The target was ribosome-binding factor A from Alphaproteobacteria.

Target sequence: MAGANTSKPRAPTQRQLRVGEVLREALTDTFARAPIRDPLLAEAAITITEVRPSPNLKQARIFVMPLGGGAEGGAPILEALRRAAPYLRGEVARRVNLRHAPILEFELDHSFDEANHIDALLDQIAAQDEQA

Starting binder sequence: SDEARNPLLSRRERRLIFFDQLLAAALQLVEEPSAERLDAIRAEMREDAEAIEIPPEFYERRLGRAVEIWRARQ

This is the structural model for those sequences.
Amino acid sequence: MAGANTSKPRAPTQRQLRVGEVLREALTDTFARAPIRDPLLAEAAITITEVRPSPNLKQARIFVMPLGGGAEGGAPILEALRRAAPYLRGEVARRVNLRHAPILEFELDHSFDEANHIDALLDQIAAQDEQA
Amino acid sequence: SDEARNPLLSRRERRLIFFDQLLAAALQLVEEPSAERLDAIRAEMREDAEAIEIPPEFYERRLGRAVEIWRARQ
Repeated sequence: MAGANTSKPRAPTQRQLRVGEVLREALTDTFARAPIRDPLLAEAAITITEVRPSPNLKQARIFVMPLGGGAEGGAPILEALRRAAPYLRGEVARRVNLRHAPILEFELDHSFDEANHIDALLDQIAAQDEQA
Repeated sequence: SDEARNPLLSRRERRLIFFDQLLAAALQLVEEPSAERLDAIRAEMREDAEAIEIPPEFYERRLGRAVEIWRARQ
């Protein structure tokens, strides 16, 4: 059973996946082309890894991964994104054909923790070889 | 792989599949790297990573580390 602390959510529809991809592309373009006033966001290499719109499209969960950030880099970036969310929402609205752009709710994407697991396994192998 | 580009899966699911495949590839390289094998792995990783926008450093670093471990065994 997936889902640690909540009931299992319903799987997204194909429409939600397509809208999610449209929003992700729009937000990625916003970071690439729009003026960003927050110096932390202007300097950060932020990847928008997934967008999950709600069924009624009033909100969207935006998963982000700051490049090279790890644990120490994520929280300040997330706070800065939340401060910029109304501006980013307006920029997204200009890029998509939605009647109203959703409220953007930013979260860190923890799926990249799997890369750290690979590092740990390789380090274990190297350590075992040294002792042999 | 076809699963890493499957439009019926979320991007998060595709990233998890990608990293599982990266682990398998890294373990192959620890045991038996070759220029041909490394080139094939990198080509597949690049295609899959581009589809879900994973920066190349995420796989290049781990593949390189695996080859270094193999080299140290020689």

All structures and binding effects described here were predicted by computer, not measured in a laboratory.

## Design 1: L16Y/L23A/A26Y

L16Y/L23A/A26Y, all in the binder's first helix, underperformed badly in silico against the starting template. Leu16 had rested on target Ser111, Leu23 had packed against target Ile118 and Leu121, and Ala26 had grazed target Leu122. The variant had no reliable binding pose. Shrinking one hydrophobic side chain while adding two bulky rings may have spoiled the fit.

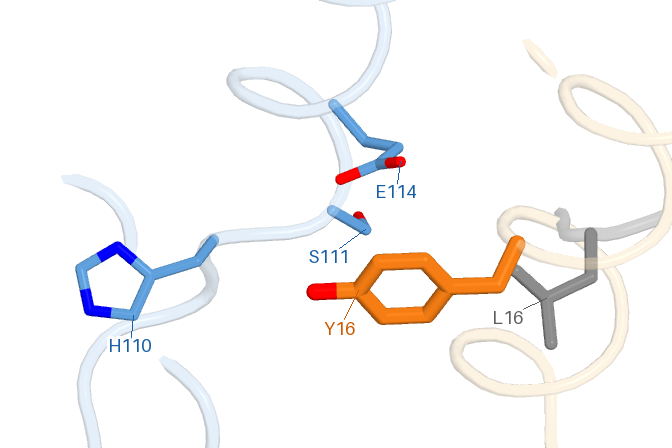
L16Y beside target His110, Ser111 and Glu114, with the old side chain gray, the new one orange and target residues blue. In every panel, a dashed line is a polar contact in that particular model; some don't hold up in repeat predictions, and the text doesn't count them.

## Design 2: R11G/R62K/I69E

With R11G/R62K/I69E, predicted affinity fell sharply. In the template, Arg11 formed a salt bridge with target Glu21 and hydrogen-bonded to the target's Thr49 backbone. On the binder's third helix, Arg62 paired with target Asp119, and Ile69 covered target Leu122 and Ala126. No dependable complex emerged, perhaps because glycine removed a charge pair and glutamate put a charge on a hydrophobic patch.

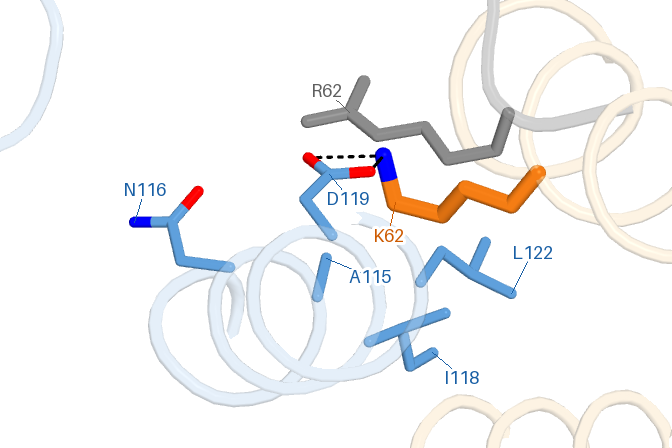
R62K with target Ala115, Ile118 and Asp119.

## Design 3: R15M/R62L

R15M/R62L came out behind in the prediction, with an uncertain pose. Binder Arg15 had formed salt bridges with target Glu50 and Asp109, hydrogen-bonded to Thr49 and Ser111, and packed on Phe112. Methionine and leucine can imitate an arginine's hydrocarbon stem but not its charged tip, so lost pairing with the target's acidic residues was a plausible cause.

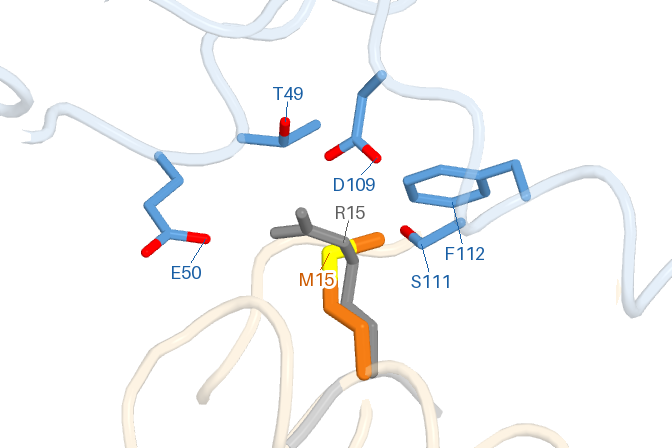
R15M, overlaid on the template's pose, near target Glu50, Asp109 and Phe112.

## Design 4: R14Q/L23I/F58Y

The modelled interaction became much weaker with R14Q/L23I/F58Y. Binder Arg14 had no stable target contact, Leu23 sat on target Ile118 and Leu121, and Phe58, in the third helix, lay against target Phe112. The variant could not be placed with confidence, and the old contacts did not explain why such mild mutations cost so much.

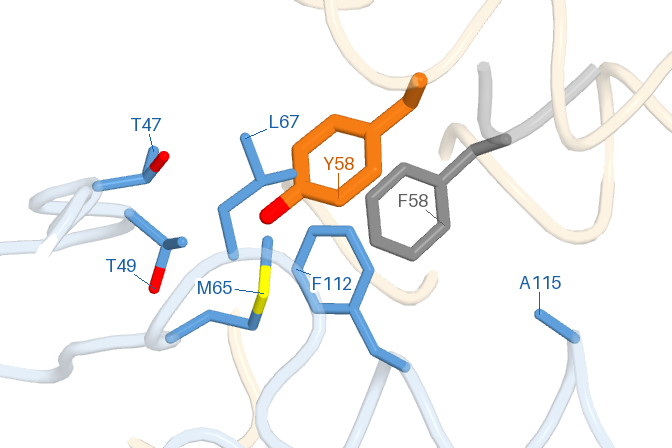
F58Y, superimposed on the template's pose, near target Met65, Phe112 and Ala115.

## Design 5: L16E/I54T

L16E/I54T left predicted affinity about level, and the template was retained. Binder Glu16 gave up the leucine's contact with target Ser111, while Thr54, in a binder loop, newly brushed target Phe112. Binder Arg62 also stopped packing on target Ala115. The Leu16 contact therefore appeared dispensable.

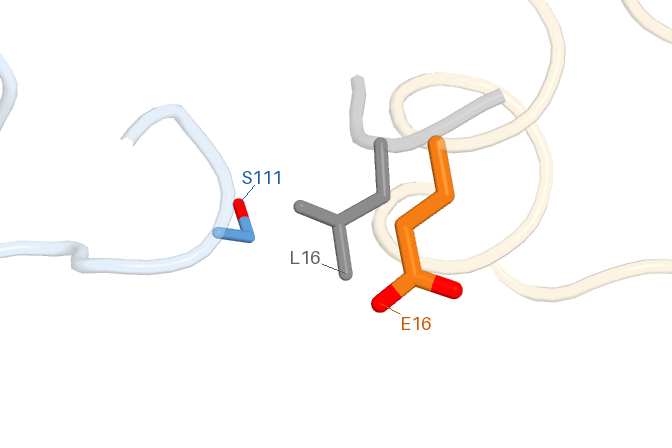
L16E next to target Ser111.

## Design 6: R15A/E53D/F58Y

R15A/E53D/F58Y finished far behind the template in silico and gave no trustworthy pose. Alanine could supply none of binder Arg15's polar bonds. Aspartate shortened the loop side chain that had paired with target Arg24, and tyrosine added a hydroxyl to the ring touching target Phe112. Losing Arg15 was a likely contributor, though it was not tested alone.

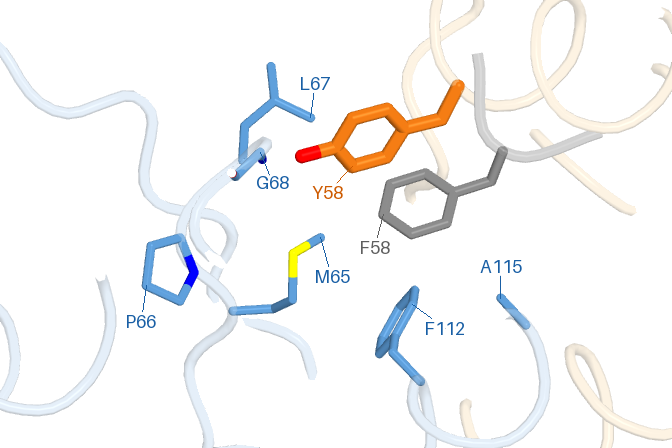
F58Y, laid onto the template's pose, with target Met65, Leu67 and Phe112.

## Design 7: D20E/E47A

D20E/E47A made no appreciable difference to the modelled interaction and was not adopted. Binder Asp20 had sat near target Glu114, a like charge, whereas Glu20 had no persistent target contact. Position 47, in the binder's second helix, made none before or after. Any relief of repulsion brought no evident benefit.

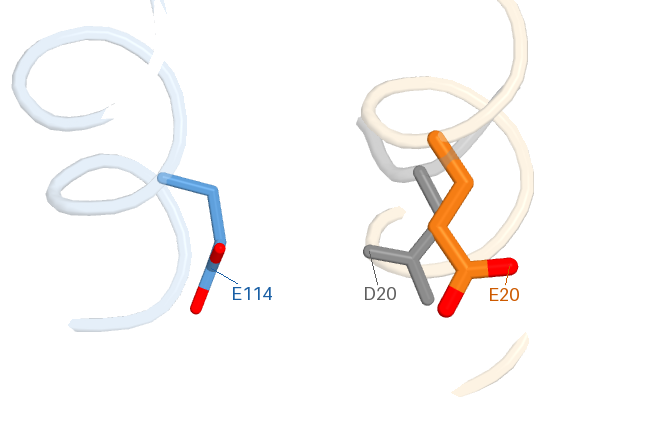
D20E near target Glu114.

## Design 8: R11E/L27F/E57V

Predicted affinity dropped steeply with R11E/L27F/E57V, and the pose was unreliable. Binder Leu27 had only skimmed target Ile125, and Glu57 had no regular contact. Reversing Arg11's charge could have turned its attraction to target Glu21 into repulsion, although the other mutations might also have contributed.

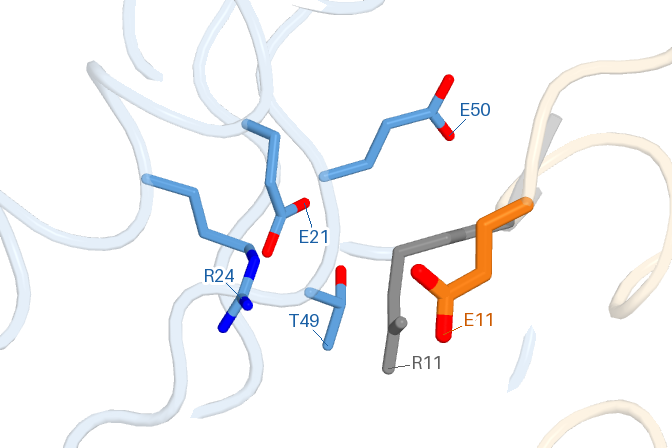
R11E among target Glu21, Arg24, Thr49 and Glu50.

## Design 9: R11Y/L16T/R62W

R11Y/L16T/R62W underperformed by a wide margin in silico, leaving no credible pose. Neutral rings replaced the arginines that had paired with target Glu21 and Asp119, and threonine replaced the leucine on target Ser111. Since design 5 had tolerated losing Leu16, the arginine mutations were the stronger suspects.

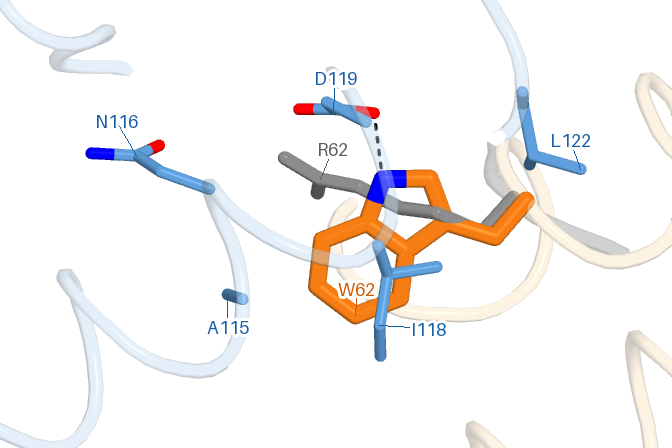
R62W beside target Ala115, Ile118, Asp119 and Leu122.

## Design 10: F19R/R62A/R73E

F19R/R62A/R73E greatly weakened the modelled interaction, and no convincing complex formed. Phe19, in the binder's first helix, had packed on target Phe112, Glu114 and Ala115, a largely nonpolar site probably ill suited to arginine. Ala62 could not pair with target Asp119, and Glu73 put a negative charge where Arg73 had paired with target Asp129.

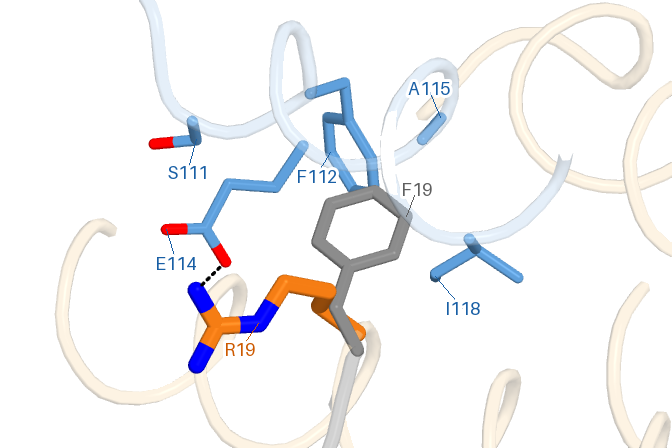
F19R with target Phe112, Glu114, Ala115 and Ile118.

## Design 11: R12Y/E53F

R12Y/E53F outperformed the template in silico and replaced it. Binder Arg12 had been close to target Arg52, another positive charge, whereas Tyr12 packed on target Ser111. In the binder loop, Phe53 traded a salt bridge with target Arg24 for packing against Arg24 and Thr49.

Binder Arg15, Leu16 and Phe19 also gained packing on target Ser111, Glu114 and Ile118, respectively. Less repulsion and a closer fit could explain the gain, but neither mutation could be credited alone.

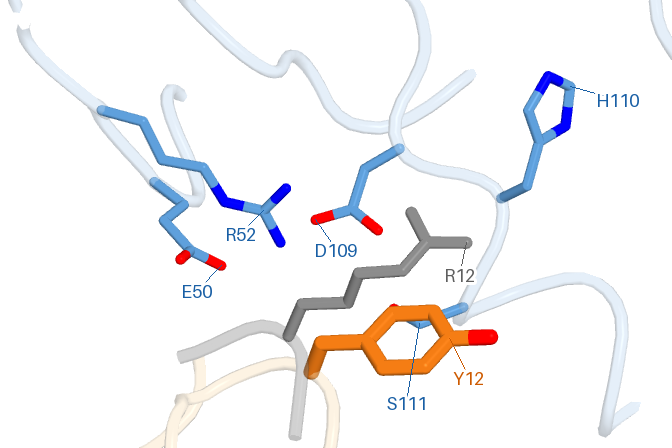
R12Y near target Glu50, Arg52 and Ser111.

## Design 12: A4V/S34D/R73Q

Predicted affinity rose with A4V/S34D/R73Q, which became the template. Binder loop positions 4 and 34 had no lasting target contact in either form. At the end of the third helix, Gln73 still packed on target Asp129, with a hydrogen bond replacing the arginine's salt bridge. A neutral partner apparently sufficed there, but the contacts did not account for the improvement.

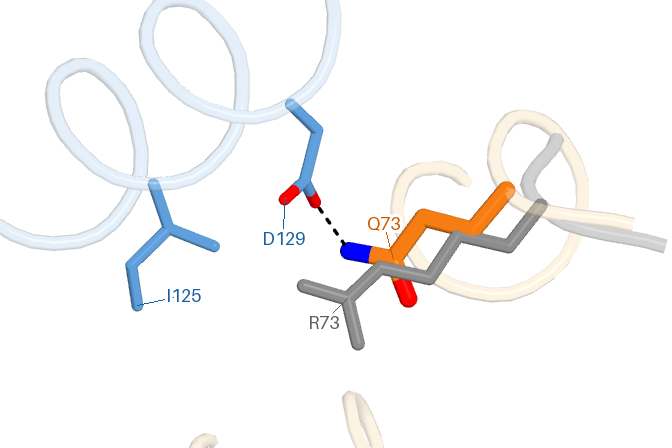
R73Q beside target Ile125 and Asp129.

## Design 13: E3L/D20E/F58Y

E3L/D20E/F58Y came out ahead in the prediction and was carried forward. Binder positions 3 and 20 had no consistent target contact before or after. Tyr58 kept the phenylalanine's packing on target Phe112 and Ala115 but lost a contact with Gly69, so the source of the gain was unclear. F58Y had also appeared in designs 4 and 6, whose losses probably reflected the accompanying mutations or the earlier template.

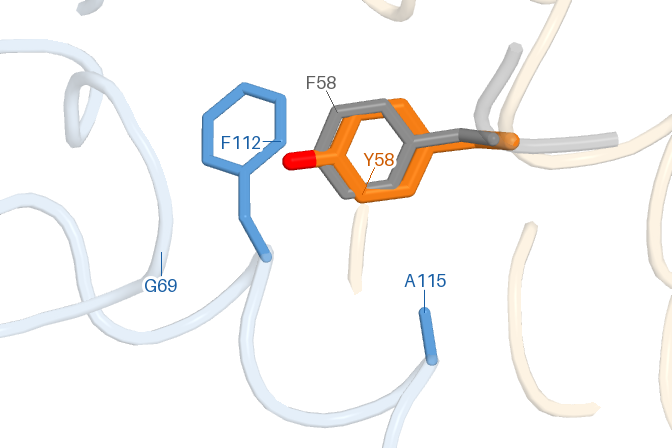
F58Y with target Gly69, Phe112 and Ala115.

## Design 14: R15L/F19Y/F53Y

With R15L/F19Y/F53Y, the modelled interaction grew far weaker. Binder Leu15 touched only target Ser111, forfeiting the salt bridges to Glu50 and Asp109. Tyr19 hydrogen-bonded to the target's Ser111 backbone but left Phe112 and Ile118. Tyr53 kept its packing and added a hydrogen bond to target Glu21.

Meanwhile, binder Arg11 switched from target Glu21 to Asp109, and the Tyr12 backbone lost its hydrogen bond to target Glu50. The new polar bonds apparently could not offset the lost charge pairs and hydrophobic packing.

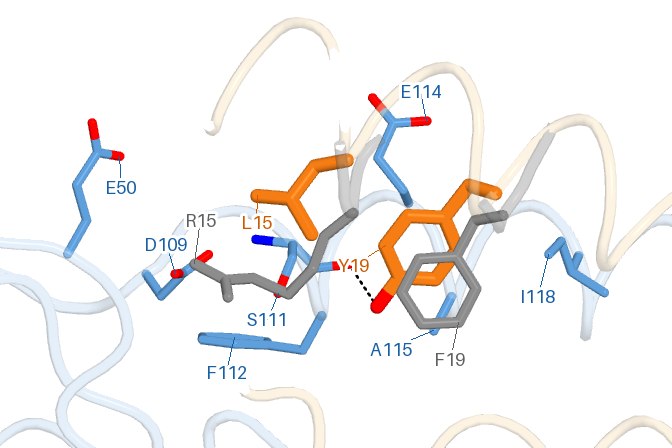
F19Y and R15L among target Glu50, Asp109, Phe112 and Ile118.

## Design 15: R15K/F19I/L22V

R15K/F19I/L22V fell well behind in the prediction. Binder Lys15 preserved the salt bridges to target Glu50 and Asp109, but lost the hydrogen bond to Ser111 and the packing on Phe112. Ile19 no longer reached target Ala115 or Ile118, although Val22 still touched Ile118. Binder Leu16 lost its packing, and Tyr12 its backbone hydrogen bond. Preserving charge and hydrophobicity seemed insufficient without the original side-chain shapes.

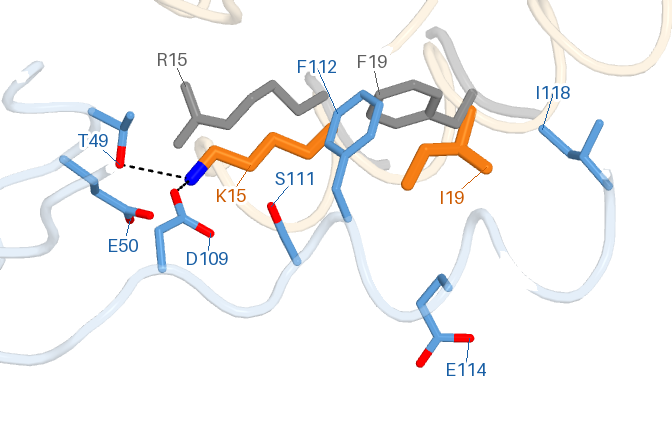
R15K and F19I with target Glu50, Asp109, Phe112 and Ile118.

## Design 16: P7Y/R11W/Y12Q

P7Y/R11W/Y12Q lowered predicted affinity substantially. In the binder's opening loop, Tyr7 lost the proline's faint contact with target Gln14 and Leu17. Trp11 lay against target Glu50 in place of the salt bridge to Glu21. Gln12 hydrogen-bonded to target Arg52 but gave up the Glu50 backbone-mediated bond and the Ser111 packing. New packing by binder Ile54 and Tyr58 seemingly did not compensate.

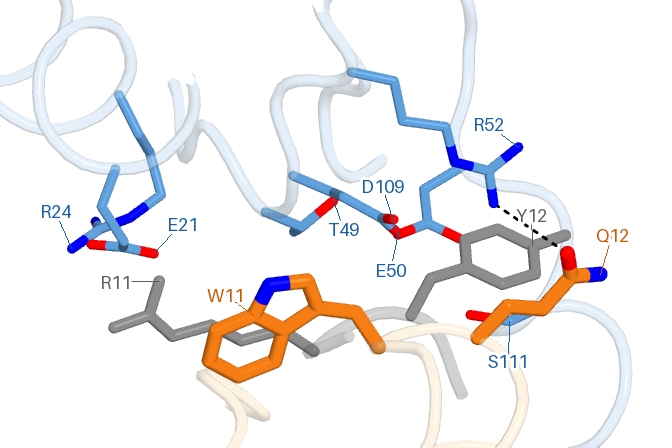
Y12Q and R11W near target Glu21, Glu50, Arg52 and Ser111.

## What the predictions favor

Design 13 was the best overall, far ahead of the starting binder in silico and with a confidently modelled interface. It carried E3L/A4V/R12Y/D20E/S34D/E53F/F58Y/R73Q.

Final binder sequence: SDLVRNPLLSRYERRLIFFEQLLAAALQLVEEPDAERLDAIRAEMREDAEAIFIPPEYYERRLGRAVEIWRAQQ

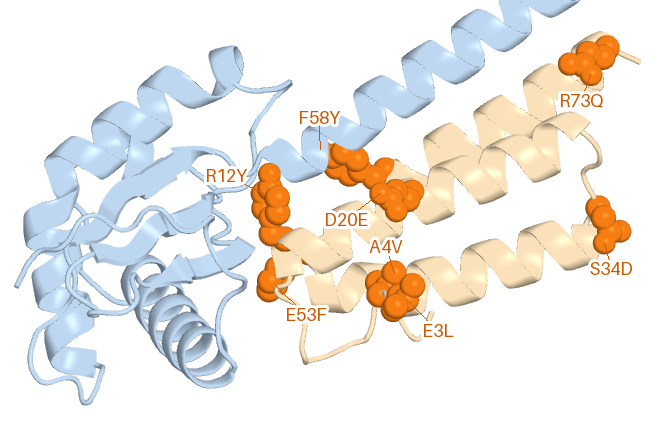
The final complex, with the target pale blue, the binder pale orange and side chains that differ from the start as orange spheres.

The predictions favored a hydrophobic face against the target's helical stretch from Phe112 to Ala126. Binder Phe19 and Tyr58 supplied rings against target Phe112 and Ala115, while Leu22, Leu23 and Ile69 covered target Ile118, Leu121 and Leu122.

Around that face, they favored arginines opposite acidic residues: binder Arg15 with target Glu50 and Asp109, Arg11 with Glu21, Arg62 with Asp119, and Arg65 with Asp123. Not every charge pair was needed. Binder Phe53 against target Arg24, Gln73 against target Asp129, and Tyr12 in place of an arginine near target Arg52 all belonged to improved designs.

The changes to avoid were replacing binder Arg11, Arg15, Phe19, Leu23 or Arg62, even with similar residues. Every design that did so lost predicted affinity, although each carried several mutations, so the individual costs remained uncertain.